Changing a nanobody against an HTH lysR-type domain-containing protein

The target is an HTH lysR-type domain-containing protein from Pseudomonadota: MRDLNDLYYFVQVVDYGGFAPAGRALGMPKSKLSRRIALLEESLGVRLLQRSSRRFAVTDIGQEYYQRCQAMLVC

The starting nanobody, numbered sequentially along its chain: QVQLVESGGGLVQAGDSLRLSCAASGLTGPVLASGWFRQAPGREREFVASIFWDGFPIYGTDSVKGRFAISRDNAKNTMYLQMNSLKPEDTAVYYCAALEIPRGRGYRQYWGQGTQVTVSS

Co-folded model of the target and the binder:
Amino acid sequence: MRDLNDLYYFVQVVDYGGFAPAGRALGMPKSKLSRRIALLEESLGVRLLQRSSRRFAVTDIGQEYYQRCQAMLVC
Amino acid sequence: QVQLVESGGGLVQAGDSLRLSCAASGLTGPVLASGWFRQAPGREREFVASIFWDGFPIYGTDSVKGRFAISRDNAKNTMYLQMNSLKPEDTAVYYCAALEIPRGRGYRQYWGQGTQVTVSS
């Protein structure tokens, strides 16, 4: 069975402001978290996060996904 | 079981318009977004357009954004892709997809079987 929580992981990465703090909060390695979100981006055909080495950033499309994922997950 | 059924493909000439439909059935949870991908022979599948449940659209490239329009009819559980000013490079199999969030923190992605669009010059 595949883990289908990748949208939740994306929301957590945005909420905590990065892979490292989200990984600590979720109890999972940041490398695994990053890889799962990269696979999610490939399946959606869009980039959700900026892949810069300098600092954490969310793309414009990523912000639209984040806002709507939050609205659905609250329900 | 979830089914996504594309229709509306065909053979048209450059400059023509075509409207694709994707009828969905069997979905049991809310849909975050649905959309269209395409795959031409010998090329990787590429993102064309998607639409969130609230009607907000996303387009893959500026060329598509200016010529294609995605829309949804919630009453019919059907999504549409209006394709205008078609070019031979738009020739591909077009697949619809839906991103369902059944409960909690998961997601499921479903795919149609594809519909052929051929644009001759």

All structures and binding effects described here are computed, not measured.

1. What happens when the nanobody takes I to Y at position 58, I to L at position 101 and Y to F at position 107? The mutant badly underperforms the starting design in silico. Originally, I58 in CDR2 rests on the target's I61 and Y65, while in CDR3, I101 meets target L7 and M72, and Y107 lies against target D6, L7 and L40. The mutant has no reliable pose, so the loss cannot be traced to one change.

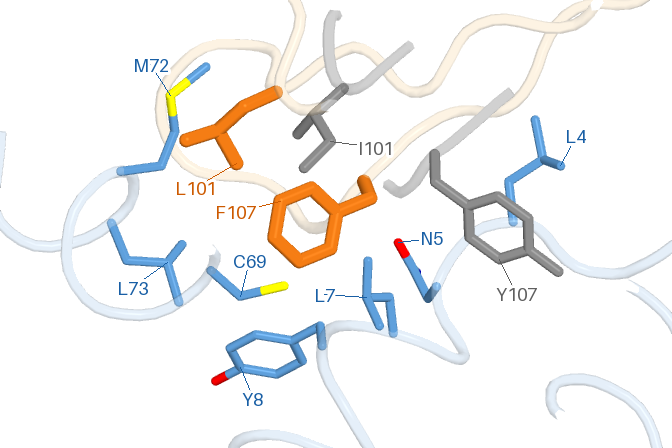
Y to F at position 107 and I to L at position 101 near target L4, L7 and M72, with old side chains gray, new ones orange and target residues blue. Throughout, dashed lines are the polar contacts of just the one model drawn; only those that persist from model to model count as bonds in the text.

2. How about I to L at position 58, R to Y at position 105 and Y to N at position 107? In silico, this mutant roughly ties the starting design, which stays. L58 keeps isoleucine's partners and adds target E64. In CDR3, Y105 gives up arginine's contact with target Y8 and only grazes R2 and D3. N107 trades a backbone hydrogen bond with target L4 for a bond to the backbone of D6, which may offset its reduced packing.

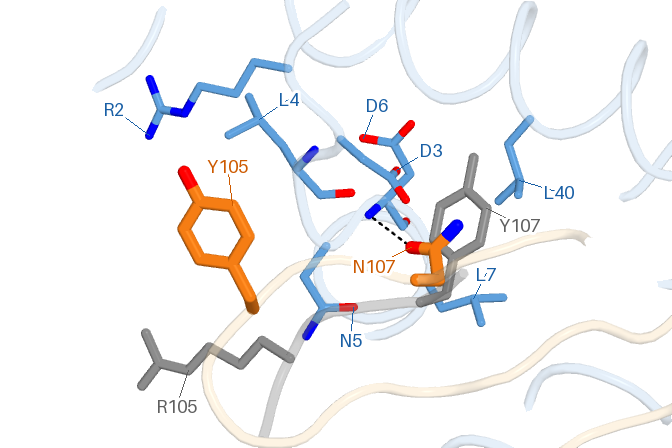
Y to N at position 107 and R to Y at position 105, with target R2, D3, L4, D6 and L7.

3. What comes of L to F at position 99, G to S at position 104 and R to S at position 105, all in CDR3? Computed performance hardly moves, and nothing is kept. F99 sits on target L44 as leucine did, and S104 finds no lasting partner. S105 loses target Y8 at no apparent cost, suggesting that arginine contributes little there.

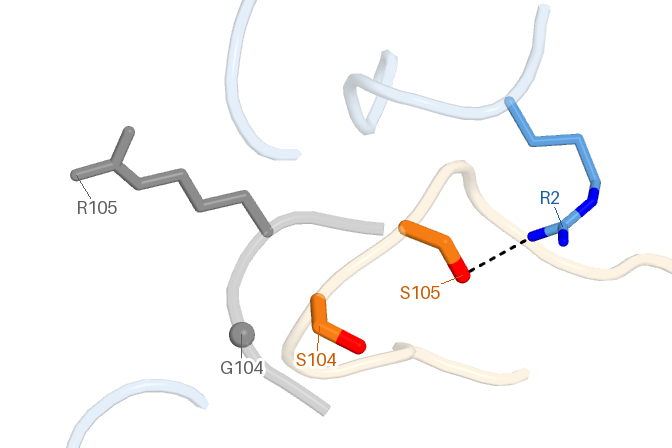
R to S at position 105 and G to S at position 104 near target R2, with the old binder laid onto the new pose.

4. What about I to V at position 101, R to K at position 103 and R to L at position 105? This mutant outperforms the starting design in silico and becomes the best design so far. Where arginine met only target Y8, L105 nestles among L7, Y8, V11, C69 and L73, a largely nonpolar patch that plausibly suits an uncharged side chain. V101 keeps target M72 but loses L7, and position 103 still has no steady partner. Leucine is the likeliest contributor, though it is not tested alone.

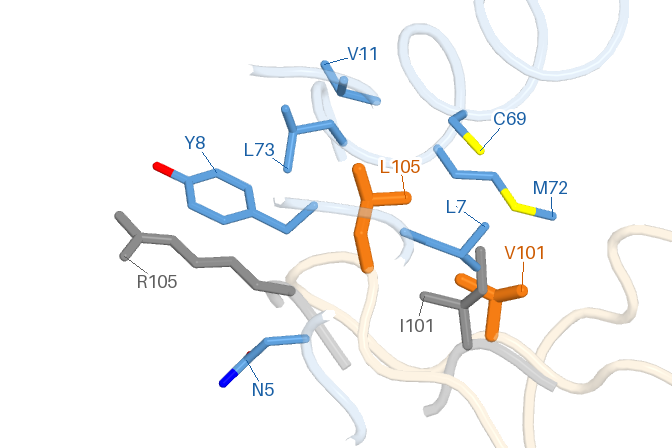
R to L at position 105 and I to V at position 101, with target L7, Y8, V11, C69, M72 and L73.

5. How does the nanobody fare with F to L at position 56, G to E at position 104 and G to N at position 106? It falls far short of the best design so far in silico, with no dependable pose. The ring of F56 in CDR2 had covered target E64 and R68, while both glycines only brushed the target. Losing that ring or restricting a flexible loop could each be responsible.

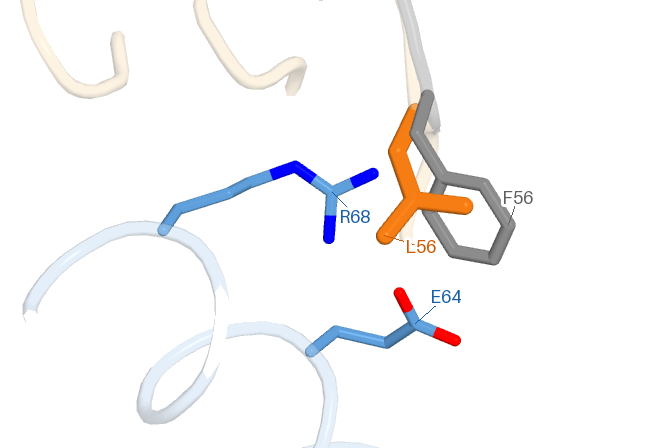
F to L at position 56 beside target E64 and R68, with the mutant laid onto the earlier pose.

6. What follows from L to N at position 32, F to P at position 56 and R to A at position 108? The mutant underperforms heavily in silico and cannot be placed with confidence. L32 in CDR1 had packed against target Y65, R68 and M72, a role for which polar asparagine seems ill suited. Proline removes the F56 ring and constrains the backbone. R108 had no stable contact to lose.

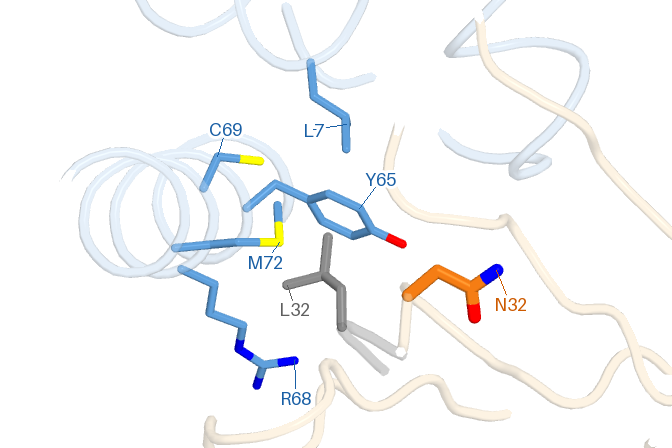
L to N at position 32, with target Y65, R68 and M72.

7. What if we make W to Y at position 53, L to R at position 105 and Y to F at position 107? The result is level with the best design so far in silico and is not adopted. Y53 in CDR2 adds target M72 to R68, and F107 preserves the backbone bond with target L4 but loses R2 and L40. R105 retreats to target Y8 alone. Either another change compensates, or leucine matters less than its contacts suggest.

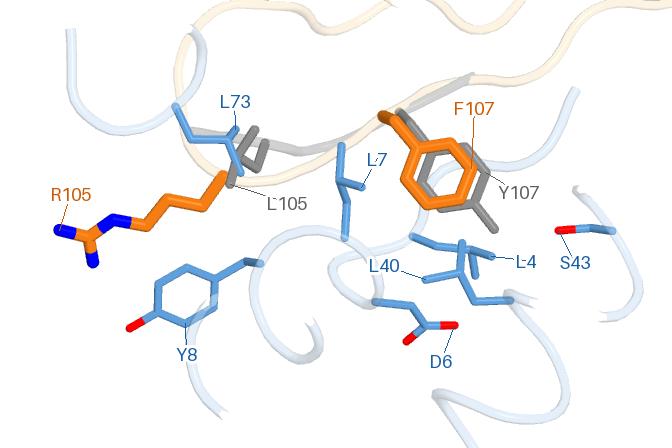
Y to F at position 107 and L to R at position 105, with target L4, L7, Y8, L40 and L73.

8. What do A to L at position 33 and P to F at position 102 do? Together they outperform the best design so far in silico, and both carry forward. Alanine in CDR1 scarcely reached target Y65, whereas the longer L33 packs against it, a natural pairing of nonpolar side chain and aromatic ring. F102, like proline, has no steady target contact but might reshape CDR3, where Y107 now also packs on target L4.

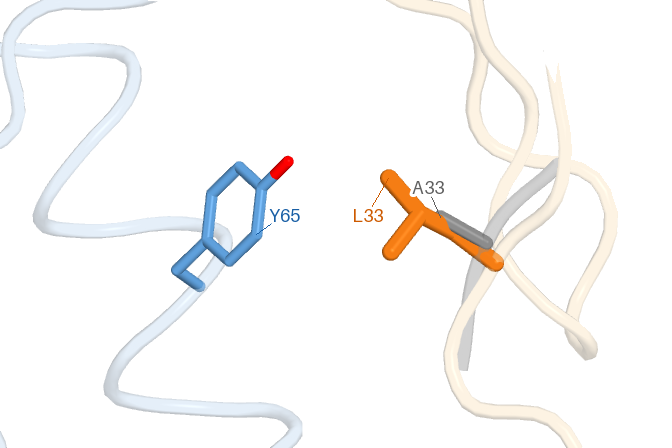
A to L at position 33, next to target Y65.

9. What is the effect of F to Y at position 52 with Q to M at position 109? Performance in silico drops far below the best design so far, and no convincing pose emerges. F52 had sat among target E64, Y65 and R68, where an added hydroxyl may not fit. Methionine also lacks the amide with which Q109 hydrogen-bonded to the backbone of target S43.

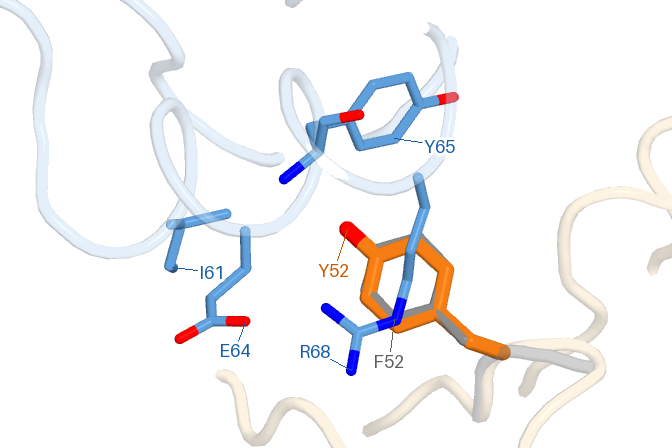
F to Y at position 52, with target I61, E64, Y65 and R68.

10. Where do L to Y at position 33, Y to L at position 107 and R to L at position 108 lead? They yield a mutant that underperforms by a wide margin in silico. Y33 adds target L44 to Y65, and L108 picks up target M1. L107, however, retains only target L7, losing L40 and both the packing and backbone bond with L4. Those losses may outweigh the new contacts.

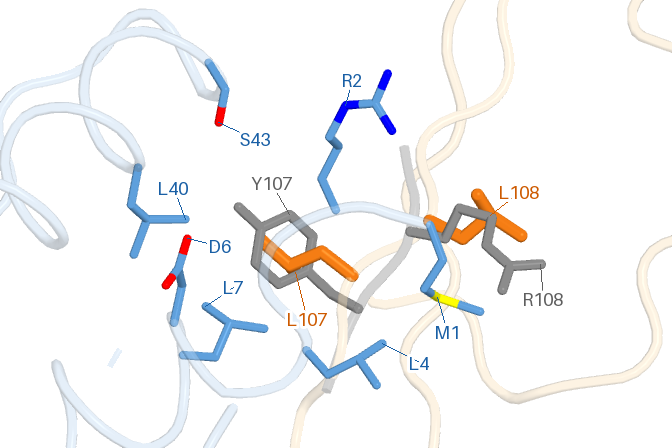
Y to L at position 107 and R to L at position 108, with target M1, L4, L7 and L40.

11. How do D to E at position 54, L to F at position 99 and L to Y at position 105 work out? The mutant strongly underperforms the best design so far in silico. E54 keeps the salt bridge to target R68, and F99 gains packing on target S43 and L44. Y105 swaps target C69 for V74 and may be too bulky or polar to sit as leucine does. With contacts also gained elsewhere, the size of the drop is unexplained.

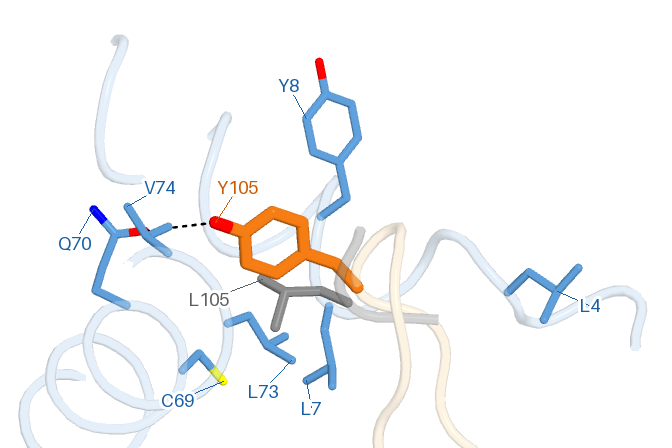
L to Y at position 105, with target L7, Y8, C69, L73 and V74.

12. What happens with L to F at position 32 and W to Y at position 53? In silico there is little to separate this mutant from the best design so far, which remains in place. F32 exchanges target Y65 for C69 while holding R68 and M72. Y53 keeps target R68 but loses M72. This helix face appears to accept either set of side chains.

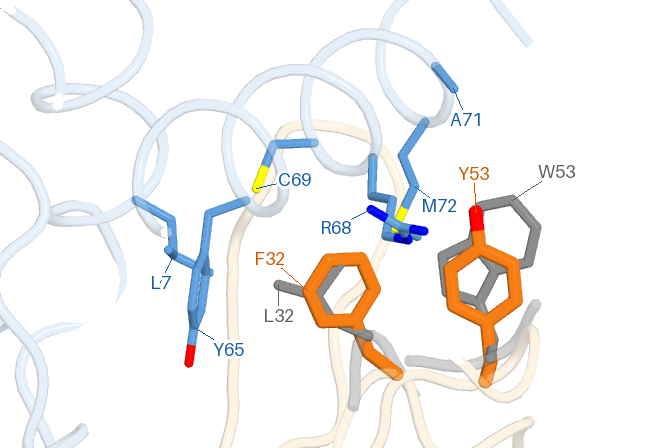
L to F at position 32 and W to Y at position 53, with target Y65, R68, C69 and M72.

13. What about W to Y at position 53, V to I at position 101 and G to Y at position 106? The combination outperforms the best design so far in silico and replaces it. Y53 and I101 keep their predecessors' partners. Glycine barely reached the target, but Y106 lays its ring against target D3 and N5. The unchanged R108 now packs on target M1 and forms a salt bridge with D3. A better hold on the target's N-terminal loop is a plausible explanation.

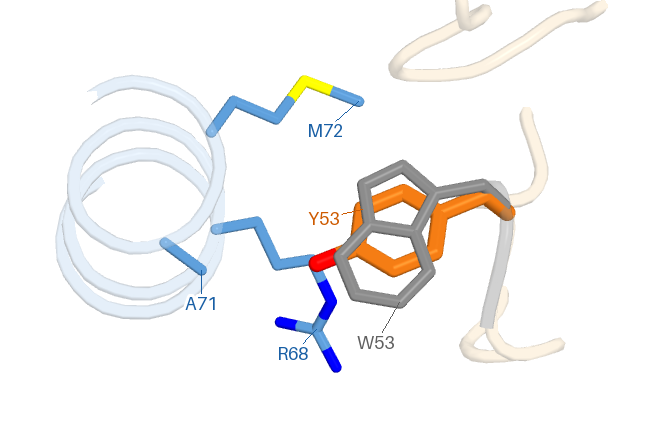
W to Y at position 53, with target R68, A71 and M72.

14. What results from L to F at position 32, G to Y at position 104 and Q to L at position 109? The mutant matches the best design so far in silico, and the changes are dropped. F32 adds target C69, while nanobody Y53 loses target M72. Y104 only skims target Y8 and L73, and L109 only skims S43, much like the residues they replace.

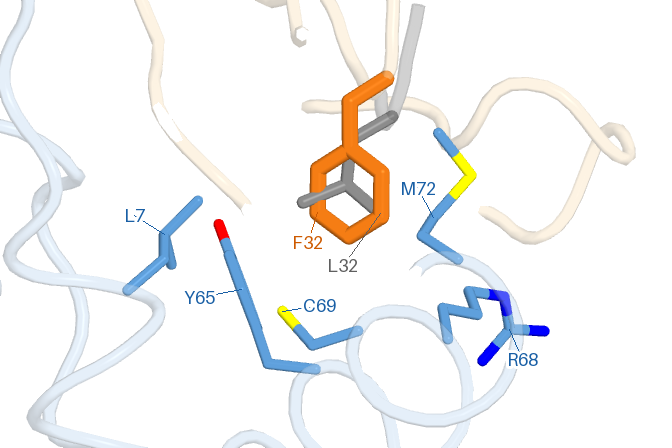
L to F at position 32, with target Y65, R68, C69 and M72.

15. How does the nanobody respond to Y to F at position 53, L to I at position 105 and Y to R at position 106? It underperforms sharply in silico. F53 keeps the same partners, but I105, branched closer to the backbone than leucine, loses target L7. R106 leaves target D3 and N5 for L4, forming no salt bridge with the nearby aspartate. The CDR3 changes are the likelier causes.

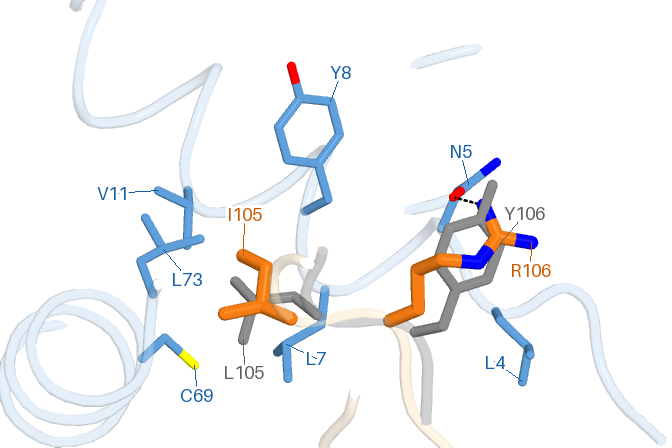
L to I at position 105 and Y to R at position 106, with target L4, N5, L7 and Y8.

16. What do G to E at position 104 and L to F at position 105 bring? The mutant underperforms the best design so far in silico. F105 touches the same target residues as leucine, and E104, like glycine, is barely in contact. The contacts do not explain the decline, though a tighter fit or a less flexible loop might.

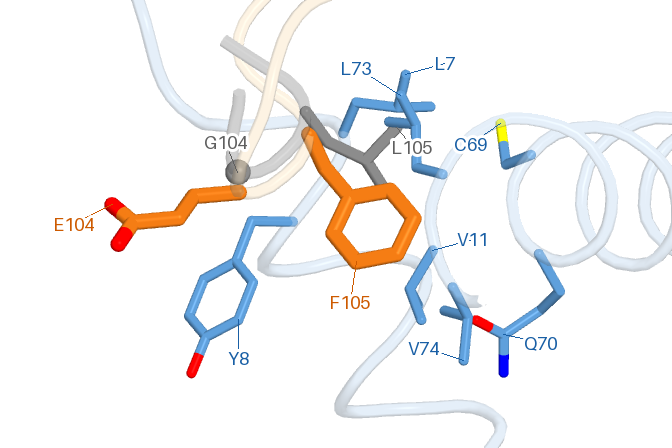
L to F at position 105 and G to E at position 104, with target L7, Y8, V11, C69 and L73.

17. What comes of L to V at position 105 and R to L at position 108? This pair greatly underperforms in silico. The shorter V105 leaves the nonpolar patch, making just a backbone hydrogen bond to target N5. L108 loses target M1 and the salt bridge with D3, and nanobody Y107 lets go of target L4. The disruption seems to spread along CDR3.

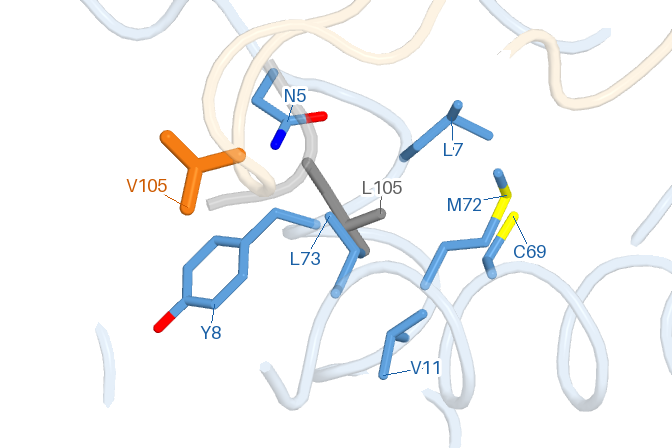
L to V at position 105, with target N5, L7, Y8, V11, C69 and L73.

18. What if we make D to Y at position 54 and Y to I at position 107? The mutant lands far behind the best design so far in silico, without a trustworthy pose. Tyrosine cannot supply the charge that paired D54 with target R68, and isoleucine removes the ring that lay against target L4, L7 and L40. Either loss could matter.

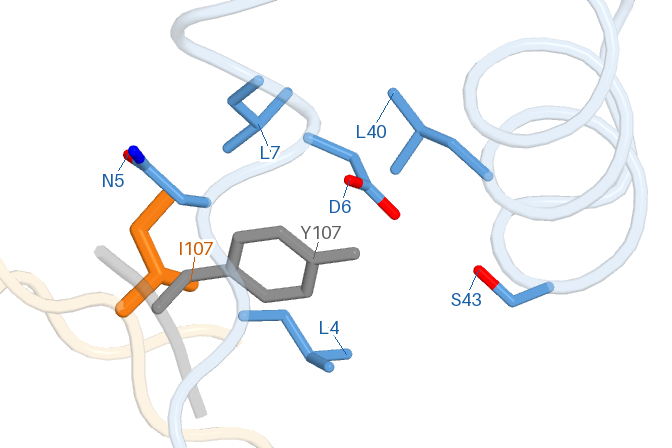
Y to I at position 107 near target L4, L7 and L40, with the mutant laid onto the earlier pose.

19. How do F to L at position 52 and Y to W at position 107 fare? They underperform severely in silico, and the pose is uncertain. Leucine removes the ring that met target E64, Y65 and R68. Tryptophan stays aromatic but may be too large for tyrosine's place beside target L4, L7 and L40.

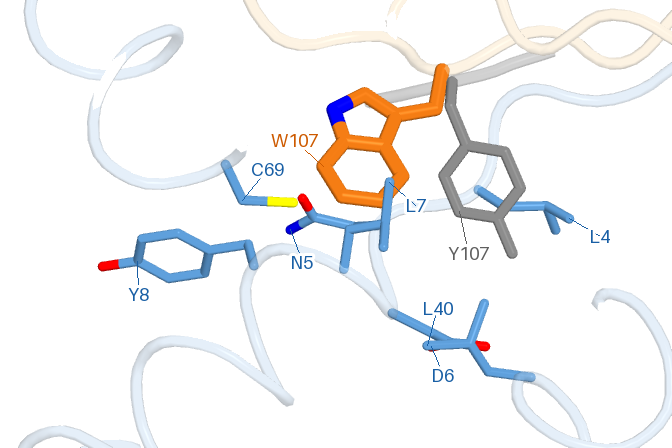
Y to W at position 107 near target L4, L7 and L40, with the mutant laid onto the earlier pose.

The best design overall is mutant 13, which far outperforms the starting nanobody in silico and has a confidently predicted interface. It differs from the start by L33, Y53, F102, K103, L105 and Y106: QVQLVESGGGLVQAGDSLRLSCAASGLTGPVLLSGWFRQAPGREREFVASIFYDGFPIYGTDSVKGRFAISRDNAKNTMYLQMNSLKPEDTAVYYCAALEIFKGLYYRQYWGQGTQVTVSS

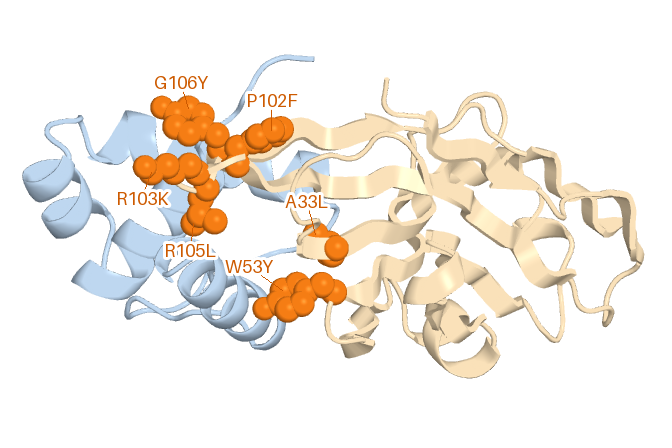
The final complex, with the target pale blue, the nanobody pale orange and side chains that differ from the start as orange spheres.

Along the target helix from I61 to M72, the predictions favor nonpolar and aromatic cover: nanobody L32 or F32, L33, F52, a ring at 53, F56, I58 and I101. An acidic side chain at 54 pairs with target R68, while framework F37 and F47 rest on target L44 to V46.

In CDR3, they favor leucine at 105 for the patch formed by target L7, Y8, V11, C69 and L73, although one mutant with arginine holds level. Around the target's N-terminus, they favor nanobody Y106 against D3 and N5, Y107 against L4, L7 and L40, and R108 paired with D3. Phenylalanine and asparagine at 107 each appear in a mutant that holds level.

The predictions disfavor replacing nanobody F52 or F56, putting leucine, isoleucine or tryptophan at 107, and swapping L105 for valine, isoleucine or an aromatic residue. Because the changes come in groups, each of these preferences is an inference. Extra bulk at 104, or extra contacts alone, brings no predicted gain.